The target, hypoxanthine phosphoribosyltransferase from candidate division WS6 bacterium 34_10, has the sequence: MIENNSENEAVYEVLLTEDQISERICELGDEIIEDYKDSDKELILVGILNGAYMFTSDLSKRLEPLSPYVDFIGFSSYPEGEKPNQLPELRLDTKLNIDGKNVIIVEDIVDTGHSIHEAKELLSRKNPNSIKVCSLLSKPSRREIEVEIDYLGFEIPNYWVVGFGLDEDEQFRFNEKIYRKIVR

The starting binder is a nanobody (VHH) of 123 residues: QVQLVETGGGLVQAGGSLRLSCAASGSTSSLLTVGWFRQAPGKEREFVATIYVVLGTTYYADSVKGRFTISRDNGKNMVYLQMHSLKPEDTAIYYCAAAYAYTREDSSKYNYWGQGTQVTVSS

Computed backbone of the complex, before any changes:
């Protein structure tokens, strides 16, 4: 008798604990404070919605000695087979004027590099004093274009990850840990 | 912010055993990977073993598989390399290394390195 039950039941295992994430954010914050403590320019964190909302929140708290401003950008893609990828629609632009200010783009994960590239292009047109990139995760095996990550939390293999802002179908963002999804 | 110190090296006869220890200090809770590498005189540094500290997964170079075991204590403060059935070819300086990456043999991914401990296997 042939078993015809083939289930792709997902199993989630802890990849990064909440303590590991918290300590790493503190270390990244310390590096950023050291780099910017003597600057006479204002610092703005620009989080990439939705995924980086949690990382941006926690990082900004560590950066209290720098009194950073916090802003966000967000893009949409065209659903349902319309002209995807021709020109992504900017759903949320920065609220604050970044001209002459120091900008750190805050991202949850860099995989292909395209989202960081697009964000840098958008923000560069606003004449900031500087732009640097802080990312919690990097998947370098997924890279399609070169990007510089000035402050990197962790490097991971090509795993499907959820939690701490990272989602699967908008779920799991609230989790304090980052999990690896394993499909059986 | 992390310092690694290896201990346990020394002189041992072929067929003998040694246990190397790697003590990590500083901001260690965010590290993902600890590895052992070795370098014999006049040769390039080579991979020996890796452990993922959260996942517990281990990897070994083919030359040591079945003879060496990498492990860590329950307190997560120490990583060990238990070496059995030692051969003269195992003579090298052994280095502990740690990373914020899940990685294996790629030494360029390791952020911190110890000073090394000498292992000498006499015939």
């Amino acid at each position: 008798m042939i078993e015809n039950n083939s289930e792709n039941e997902a199993v989630y295992e802890v990849l990064l604990t909440e303590d590991q994430i918290s300590e790493r954010i503190c270390e990244l914050g310390d590096e950023i404070i050291e780099d910017y403590k003597d600057s006479d320019k204002e610092l703005i964190l620009v989080g990439i919605l939705n995924g980086a909302y949690m990382f941006t929140s926690d990082l900004s708290k560590r950066l209290e000695p720098l009194s950073p401003y916090v802003d966000f950008i967000g893009f949409s893609s065209y659903p349902e087979g319309e002209k995807p990828n021709q020109l992504p629609e900017l759903r949320l632009d920065t609220k604050l004027n970044i001209d002459g200010k120091n900008v750190i783009i805050v991202e949850d994960i860099v995989d292909t590099g395209h989202s960081i590239h697009e964000a840098k292009e958008l923000l560069s047109r606003k004449n900031p004093n500087s732009i640097k990139v802080c990312s919690l995760l990097s998947k370098p095996s997924r890279r399609e274009i070169e990007v510089e990550i000035d402050y990197l939390g962790f490097e991971i293999p090509n795993y499907w990850v959820v939690g701490f802002g990272l989602d699967e179908d908008e779920q799991f963002r609230f989790n304090e840990k980052i999990y690896r999804k394993i499909v059986r | 912010q992390v310092q690694l110190v290896e201990t346990g090296g020394g002189l041992v006869q072929a067929g003998g055993s040694l246990r190397l220890s790697c003590a990590a200090s500083g901001s260690t809770s965010s590290l993902l990977t600890v590895g052992w590498f070795r370098q014999a005189p006049g040769k390039e540094r080579e991979f020996v073993a890796t452990i993922y500290v959260v996942l517990g997964t281990t990897y070994y170079a083919d030359s040591v598989k079945g003879r060496f075991t990498i492990s860590r204590d329950n307190g997560k403060n120490m990583v060990y390399l238990q070496m059995h059935s030692l051969k003269p070819e195992d003579t090298a300086i052994y280095y502990c290394a740690a990373a914020y990456a899940y990685t294996r043999e790629d030494s360029s991914k390791y952020n911190y390195w110890g000073q090394g401990t000498q292992v000498t296997v006499s015939s």

Residues are numbered sequentially along each chain, with no antibody numbering scheme. The site on the target is formed mainly by a strand (E13 to L16), a helix bearing D19, Q20, E23, R24 and E27, and a loop running from G153 to Y159. In the starting design, the binder's CDR1 lies against the helix and places L32 on target L16 and F154. CDR2 reaches the strand, while CDR3 runs along the loop, where binder Y100 and Y102 form backbone-to-backbone hydrogen bonds with target E155.

All structures and effects on binding described here are computed rather than measured. Each mutant is built on, and compared with, the best design so far, called the reference.

## Mutant 1: A101→N

The CDR3 mutation A101→N is predicted to weaken binding greatly. In the reference, binder A101 rests against target E155, between the residues that pair with the target's backbone. With asparagine, the nanobody cannot be placed reliably on the target. A larger, polar side chain may fit poorly where the backbones approach so closely. The starting design remains the reference.

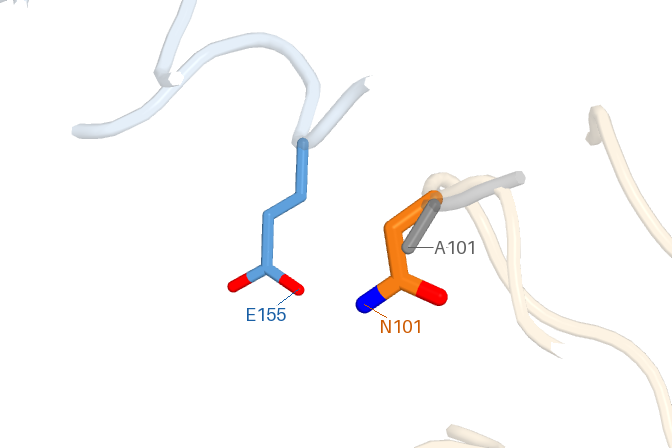
A101→N beside target E155, with the old side chain in gray, the new one in orange and the target in blue. In every panel, a dashed line is a polar contact in that particular model; the text counts only contacts that most of the models share.

## Mutant 2: S27→L and L32→M

Predicted affinity is much lower with S27→L and L32→M, both in CDR1. Binder S27 normally hydrogen-bonds to target E23 and touches E27, while binder L32 covers target L16 and F154. The mutant has no dependable binding geometry. Leucine lacks serine's hydroxyl, and methionine is more flexible than the branched leucine it replaces, so either mutation could be responsible. Neither is kept.

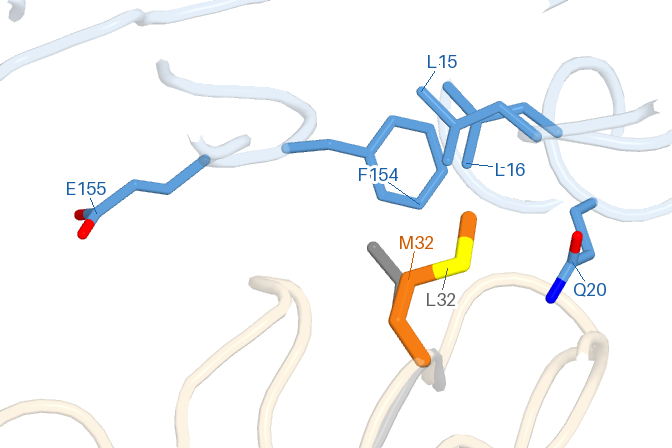
L32→M, with the mutant overlaid on the reference pose, near target L15, L16, Q20, F154 and E155.

## Mutant 3: S29→L and L32→I

Together, S29→L and L32→I in CDR1 are predicted to strengthen binding. Binder S29 only grazes the target helix, whereas L29 lies against its D19 and E23. Binder I32 retains the contacts with target L16 and F154. Elsewhere, binder V54 gains contact with target V14, and the backbone of binder L31 loses its hydrogen bond to target Q20.

Even acidic side chains have nonpolar carbons, which leucine may cover better than serine, while isoleucine preserves a branched hydrocarbon at position 32. The contributions cannot be separated, and both mutations enter the reference.

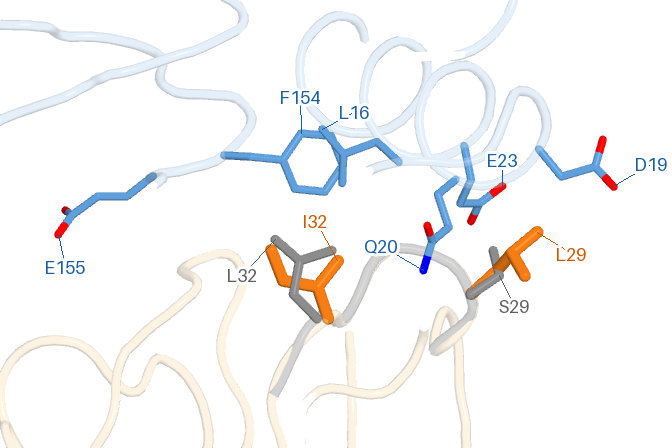
S29→L and L32→I with target L16, D19, Q20, E23, F154 and E155.

## Mutant 4: Y110→F

Y110→F in CDR3 is predicted to be helpful. Neither ring makes lasting contact with the target, so the contacts do not explain the gain. Removing the hydroxyl might alter how CDR3 settles against the rest of the nanobody. The mutation is carried forward.

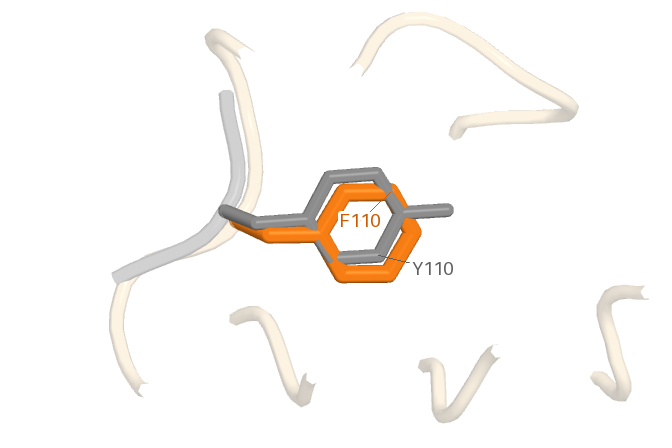
Y110→F, with no target residue near enough to be drawn.

## Mutant 5: L55→I and Y102→K

Combining L55→I in CDR2 with Y102→K in CDR3 lowers predicted affinity sharply. In the reference, binder L55 touches target E13. Binder Y102 bridges the target's strand and loop, lying against L15 and P157 and hydrogen-bonding to the backbones of L15 and E155.

No reliable complex emerges for the mutant. Lysine could in principle keep the backbone pairing, but it lacks tyrosine's flat ring and hydroxyl. That loss is a plausible cause, although L55→I may contribute. Both mutations are dropped.

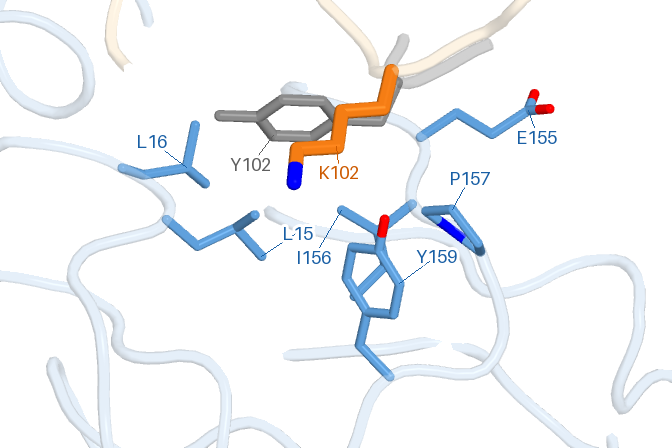
Y102→K, superimposed on the reference pose, among target L15, L16, E155, I156, P157 and Y159.

## Mutant 6: I32→Y and Y102→W

The pair I32→Y and Y102→W is predicted to be very harmful. Binder I32 ordinarily sits on target L16 and F154, and binder Y102 on target L15 and P157, but the mutant's placement is uncertain. Both mutations add bulk, and tryptophan also removes the tyrosine hydroxyl. Crowding at either position could account for the result, and the reference is unchanged.

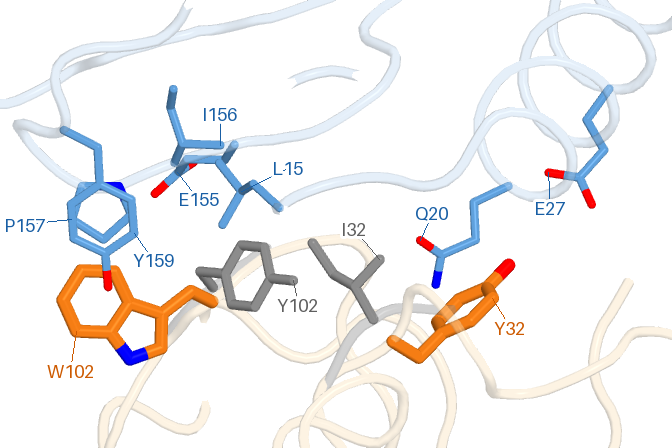
I32→Y and Y102→W, overlaid on the reference pose, with target L15, Q20, E27, E155, I156, P157 and Y159.

## Mutant 7: V54→A

With V54→A in CDR2, predicted affinity is far lower. In the current reference, binder V54 contacts target V14 and T17. Alanine loses these contacts and only brushes target Q20. Valine's branched side chain appears to fill space beside the strand that a methyl group cannot, suggesting that this small patch matters considerably. Valine is retained.

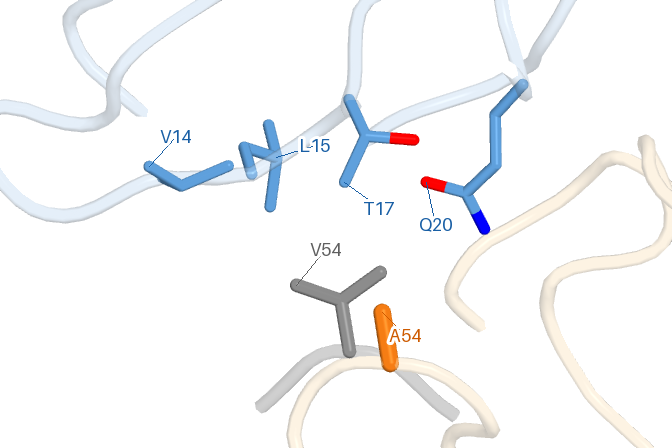
V54→A near target V14, L15, T17 and Q20.

## Mutant 8: L31→G and R104→E

L31→G in CDR1 and R104→E in CDR3 are jointly predicted to weaken binding. Before and after mutation, binder position 31 only skims target Q20, and position 104 has no persistent partner on the target. The losses occur at other CDR1 residues: binder L29 no longer rests on target E23, and binder S30 loses its packing against target E23 and R24. Glycine may loosen CDR1 by freeing its backbone, although this mutant alone cannot assign the cause. The pair is not adopted.

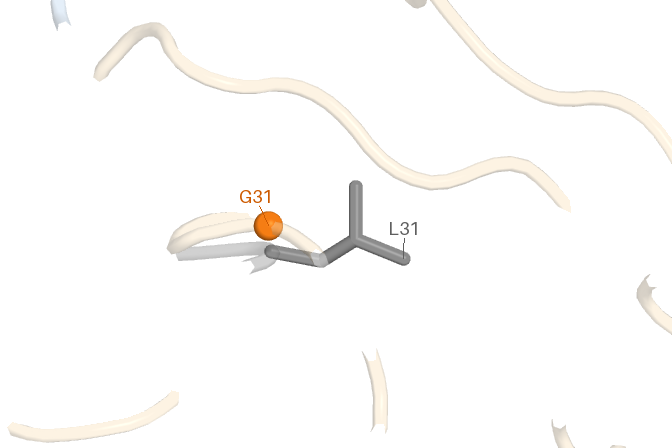
L31→G, with no target residue within drawing distance.

## Mutant 9: R104→E

On its own, R104→E gives a higher predicted affinity. Binder E104 still makes no stable contact with the target, but nearby Y102 gains contact with target I156, which may reflect a small adjustment of CDR3. Simple charge attraction is an unlikely explanation, since the site is largely acidic.

The mutation joins the reference. Because this mutant differs from the preceding one only at position 31, the comparison points to L31→G as the harmful member of that pair.

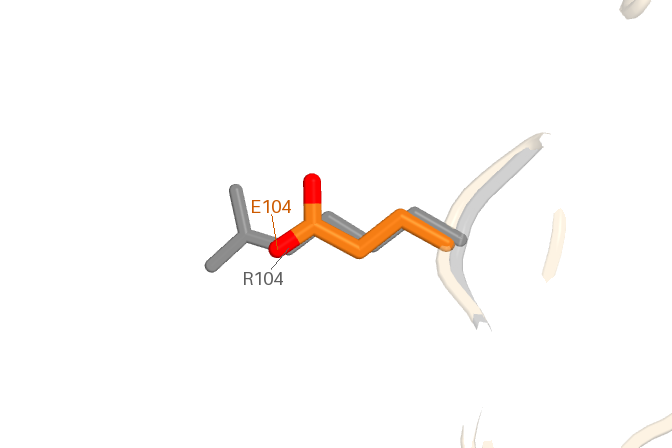
R104→E, with no target residue close enough to appear.

## Mutant 10: Y100→E

Y100→E in CDR3 is predicted to weaken binding severely. Binder Y100 lies against target R24 while its backbone pairs with target E155. With glutamate there, the nanobody has no well-defined position on the target. A salt bridge to R24 might seem possible, but that arginine has the acidic target residues E23 and E27 as neighbours. Repulsion and loss of the ring probably outweigh any attraction. Tyrosine stays.

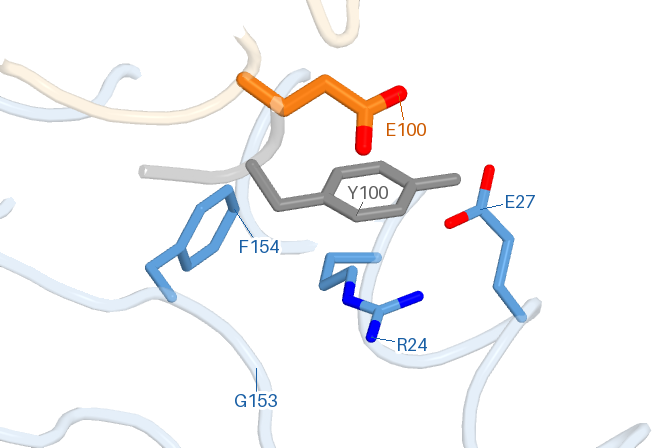
Y100→E beside target R24, E27, G153 and F154.

## Mutant 11: I32→Y

Predicted affinity falls steeply with I32→Y alone. Binder I32 fits against target L16 and F154, whereas the tyrosine mutant yields no trustworthy arrangement of the complex. Since leucine and isoleucine are both accommodated, this patch seems to suit a compact aliphatic side chain better than a large ring with a polar tip.

The mutation is rejected. It could by itself explain the outcome of mutant 6, which leaves the effect of Y102→W unknown.

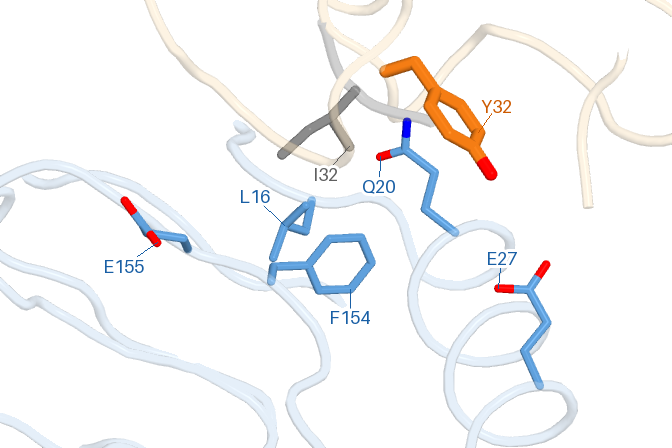
I32→Y, laid over the reference pose, near target L16, Q20, E27, F154 and E155.

## Mutant 12: L29→Y and Y52→M

The combination of L29→Y in CDR1 and Y52→M in CDR2 is predicted to be harmful. Binder Y29 keeps contact with target E23 and forms backbone hydrogen bonds to Q20 and E23, but gives up leucine's contact with D19. Binder position 52 remains at the fringe of target Y159. In addition, binder S27 gains a hydrogen bond to target E23, while binder Y102 loses contact with target I156.

The new hydrogen bonds may accompany a shifted fit that sacrifices useful packing. Neither mutation can be singled out, and neither is kept.

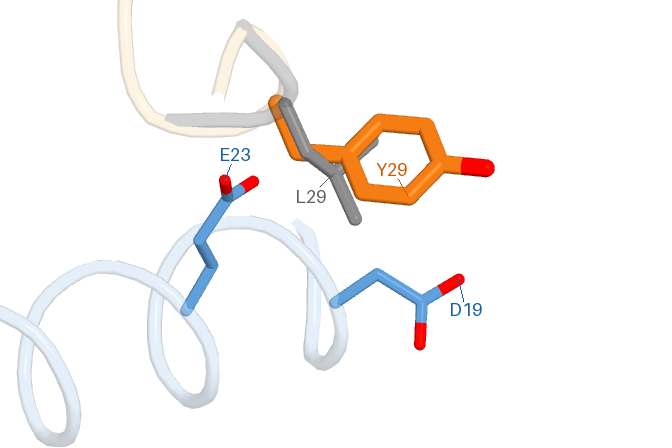
L29→Y next to target D19 and E23.

## Mutant 13: L55→I and Y100→F

Predicted affinity is lower with L55→I and Y100→F. Binder L55 now touches target E13 and L15, but isoleucine reaches only E13. Binder F100 preserves tyrosine's contact with target R24 and its backbone pairing with E155. Binder S27 and L31 gain hydrogen bonds to target E23 and Q20, respectively, and binder V54 gains contact with target T17, while binder L29 leaves target D19.

Poorer coverage of the strand may be responsible, though the missing hydroxyl at position 100 could also matter. The complex remains defined despite L55→I, suggesting that Y102→K is the more disruptive mutation in mutant 5. The reference stands.

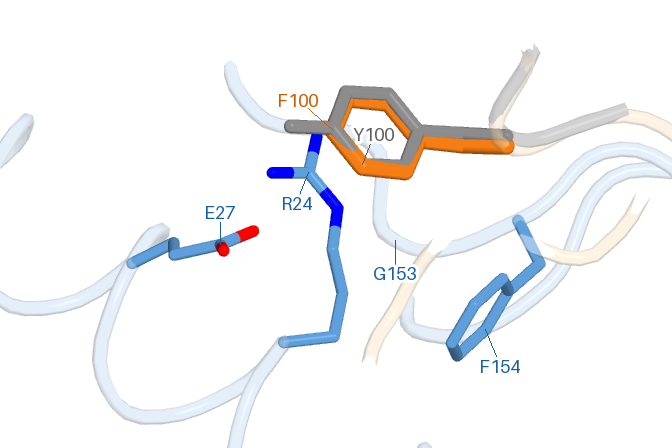
Y100→F with target R24, E27, G153 and F154.

## Mutant 14: S30→Y

S30→Y in CDR1 is predicted to be strongly harmful. Binder S30 nestles against target E23, R24 and F154 and hydrogen-bonds to E27. Tyrosine touches all of these and adds a backbone hydrogen bond to E23, but loses the bond to E27. Binder L29 also gains backbone hydrogen bonds to target Q20 and E23, and binder Y100 meets target F154.

Added contacts therefore need not improve the prediction. Serine's small size and its bond to E27 probably let CDR1 seat in a way that tyrosine disturbs, and serine is retained.

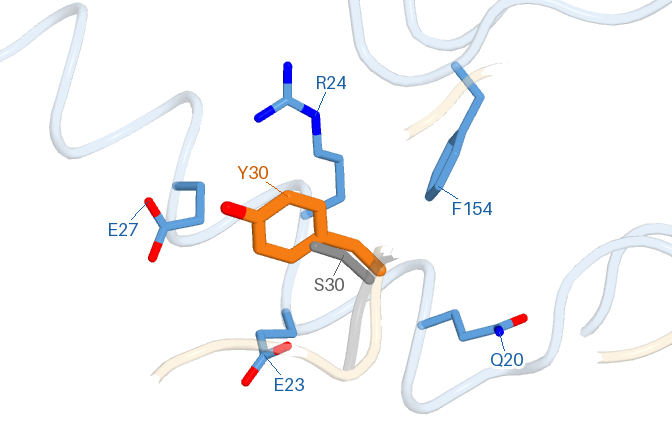
S30→Y among target Q20, E23, R24, E27 and F154.

## Mutant 15: V53→I

V53→I in CDR2 is predicted to be harmless, with essentially no change in modelled affinity. Binder V53 scarcely reaches target Q20, and isoleucine has no consistent target contact. Hydrogen bonds appear from the backbone of binder L31 to target Q20 and from binder Y100 to target E27, without evident benefit. This peripheral position seems to tolerate the extra carbon, but the mutation is not carried forward.

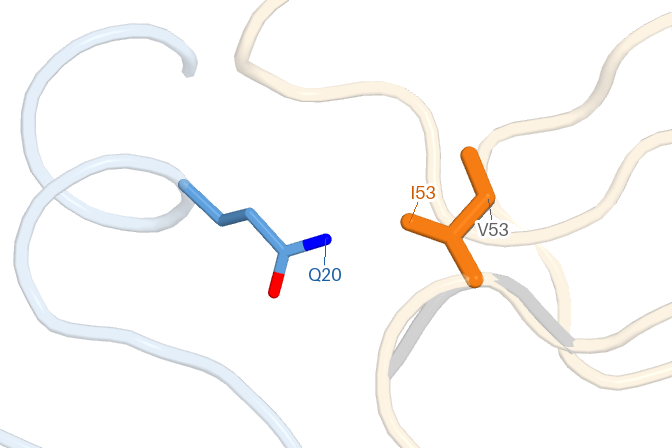
V53→I near target Q20.

## The resulting design

The best design is mutant 9, which carries S29→L, L32→I, R104→E and Y110→F: QVQLVETGGGLVQAGGSLRLSCAASGSTLSLITVGWFRQAPGKEREFVATIYVVLGTTYYADSVKGRFTISRDNGKNMVYLQMHSLKPEDTAIYYCAAAYAYTEEDSSKFNYWGQGTQVTVSS

Its predicted affinity is far higher than that of the starting design, and its interface is modelled with confidence.

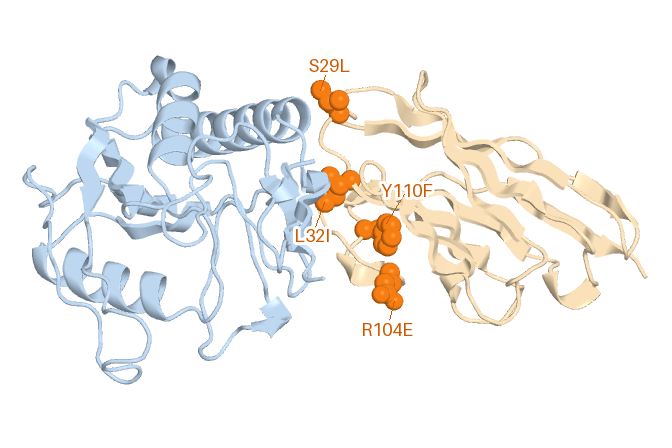
The final complex, with the target in pale blue, the binder in pale orange and the side chains that differ from the start as orange spheres.

The predictions favor a binder that engages the target's helix, strand and loop together. In CDR1, this means leucine at 29 against target D19 and E23, a small hydrogen-bonding serine at 30 facing target E27, and a branched aliphatic residue at 32 on target L16 and F154. In CDR2, valine at 54 and leucine at 55 cover the target strand. In CDR3, the favored arrangement is an aromatic residue at 100 against target R24, a small alanine at 101, and tyrosine at 102 spanning target L15, I156 and P157. This segment pairs with the backbone of target E155, whose side chain forms a salt bridge with binder K109, a position left untested. Away from the contacts, glutamate at 104 and phenylalanine at 110 are also favored, presumably through indirect effects.

The predictions argue against bulky tyrosine at binder positions 30 and 32, glycine at 31, shortening valine to alanine at 54, an acidic residue at 100 and asparagine at 101. Replacements at 55 and 102 also warrant caution, although that evidence comes only from paired mutations.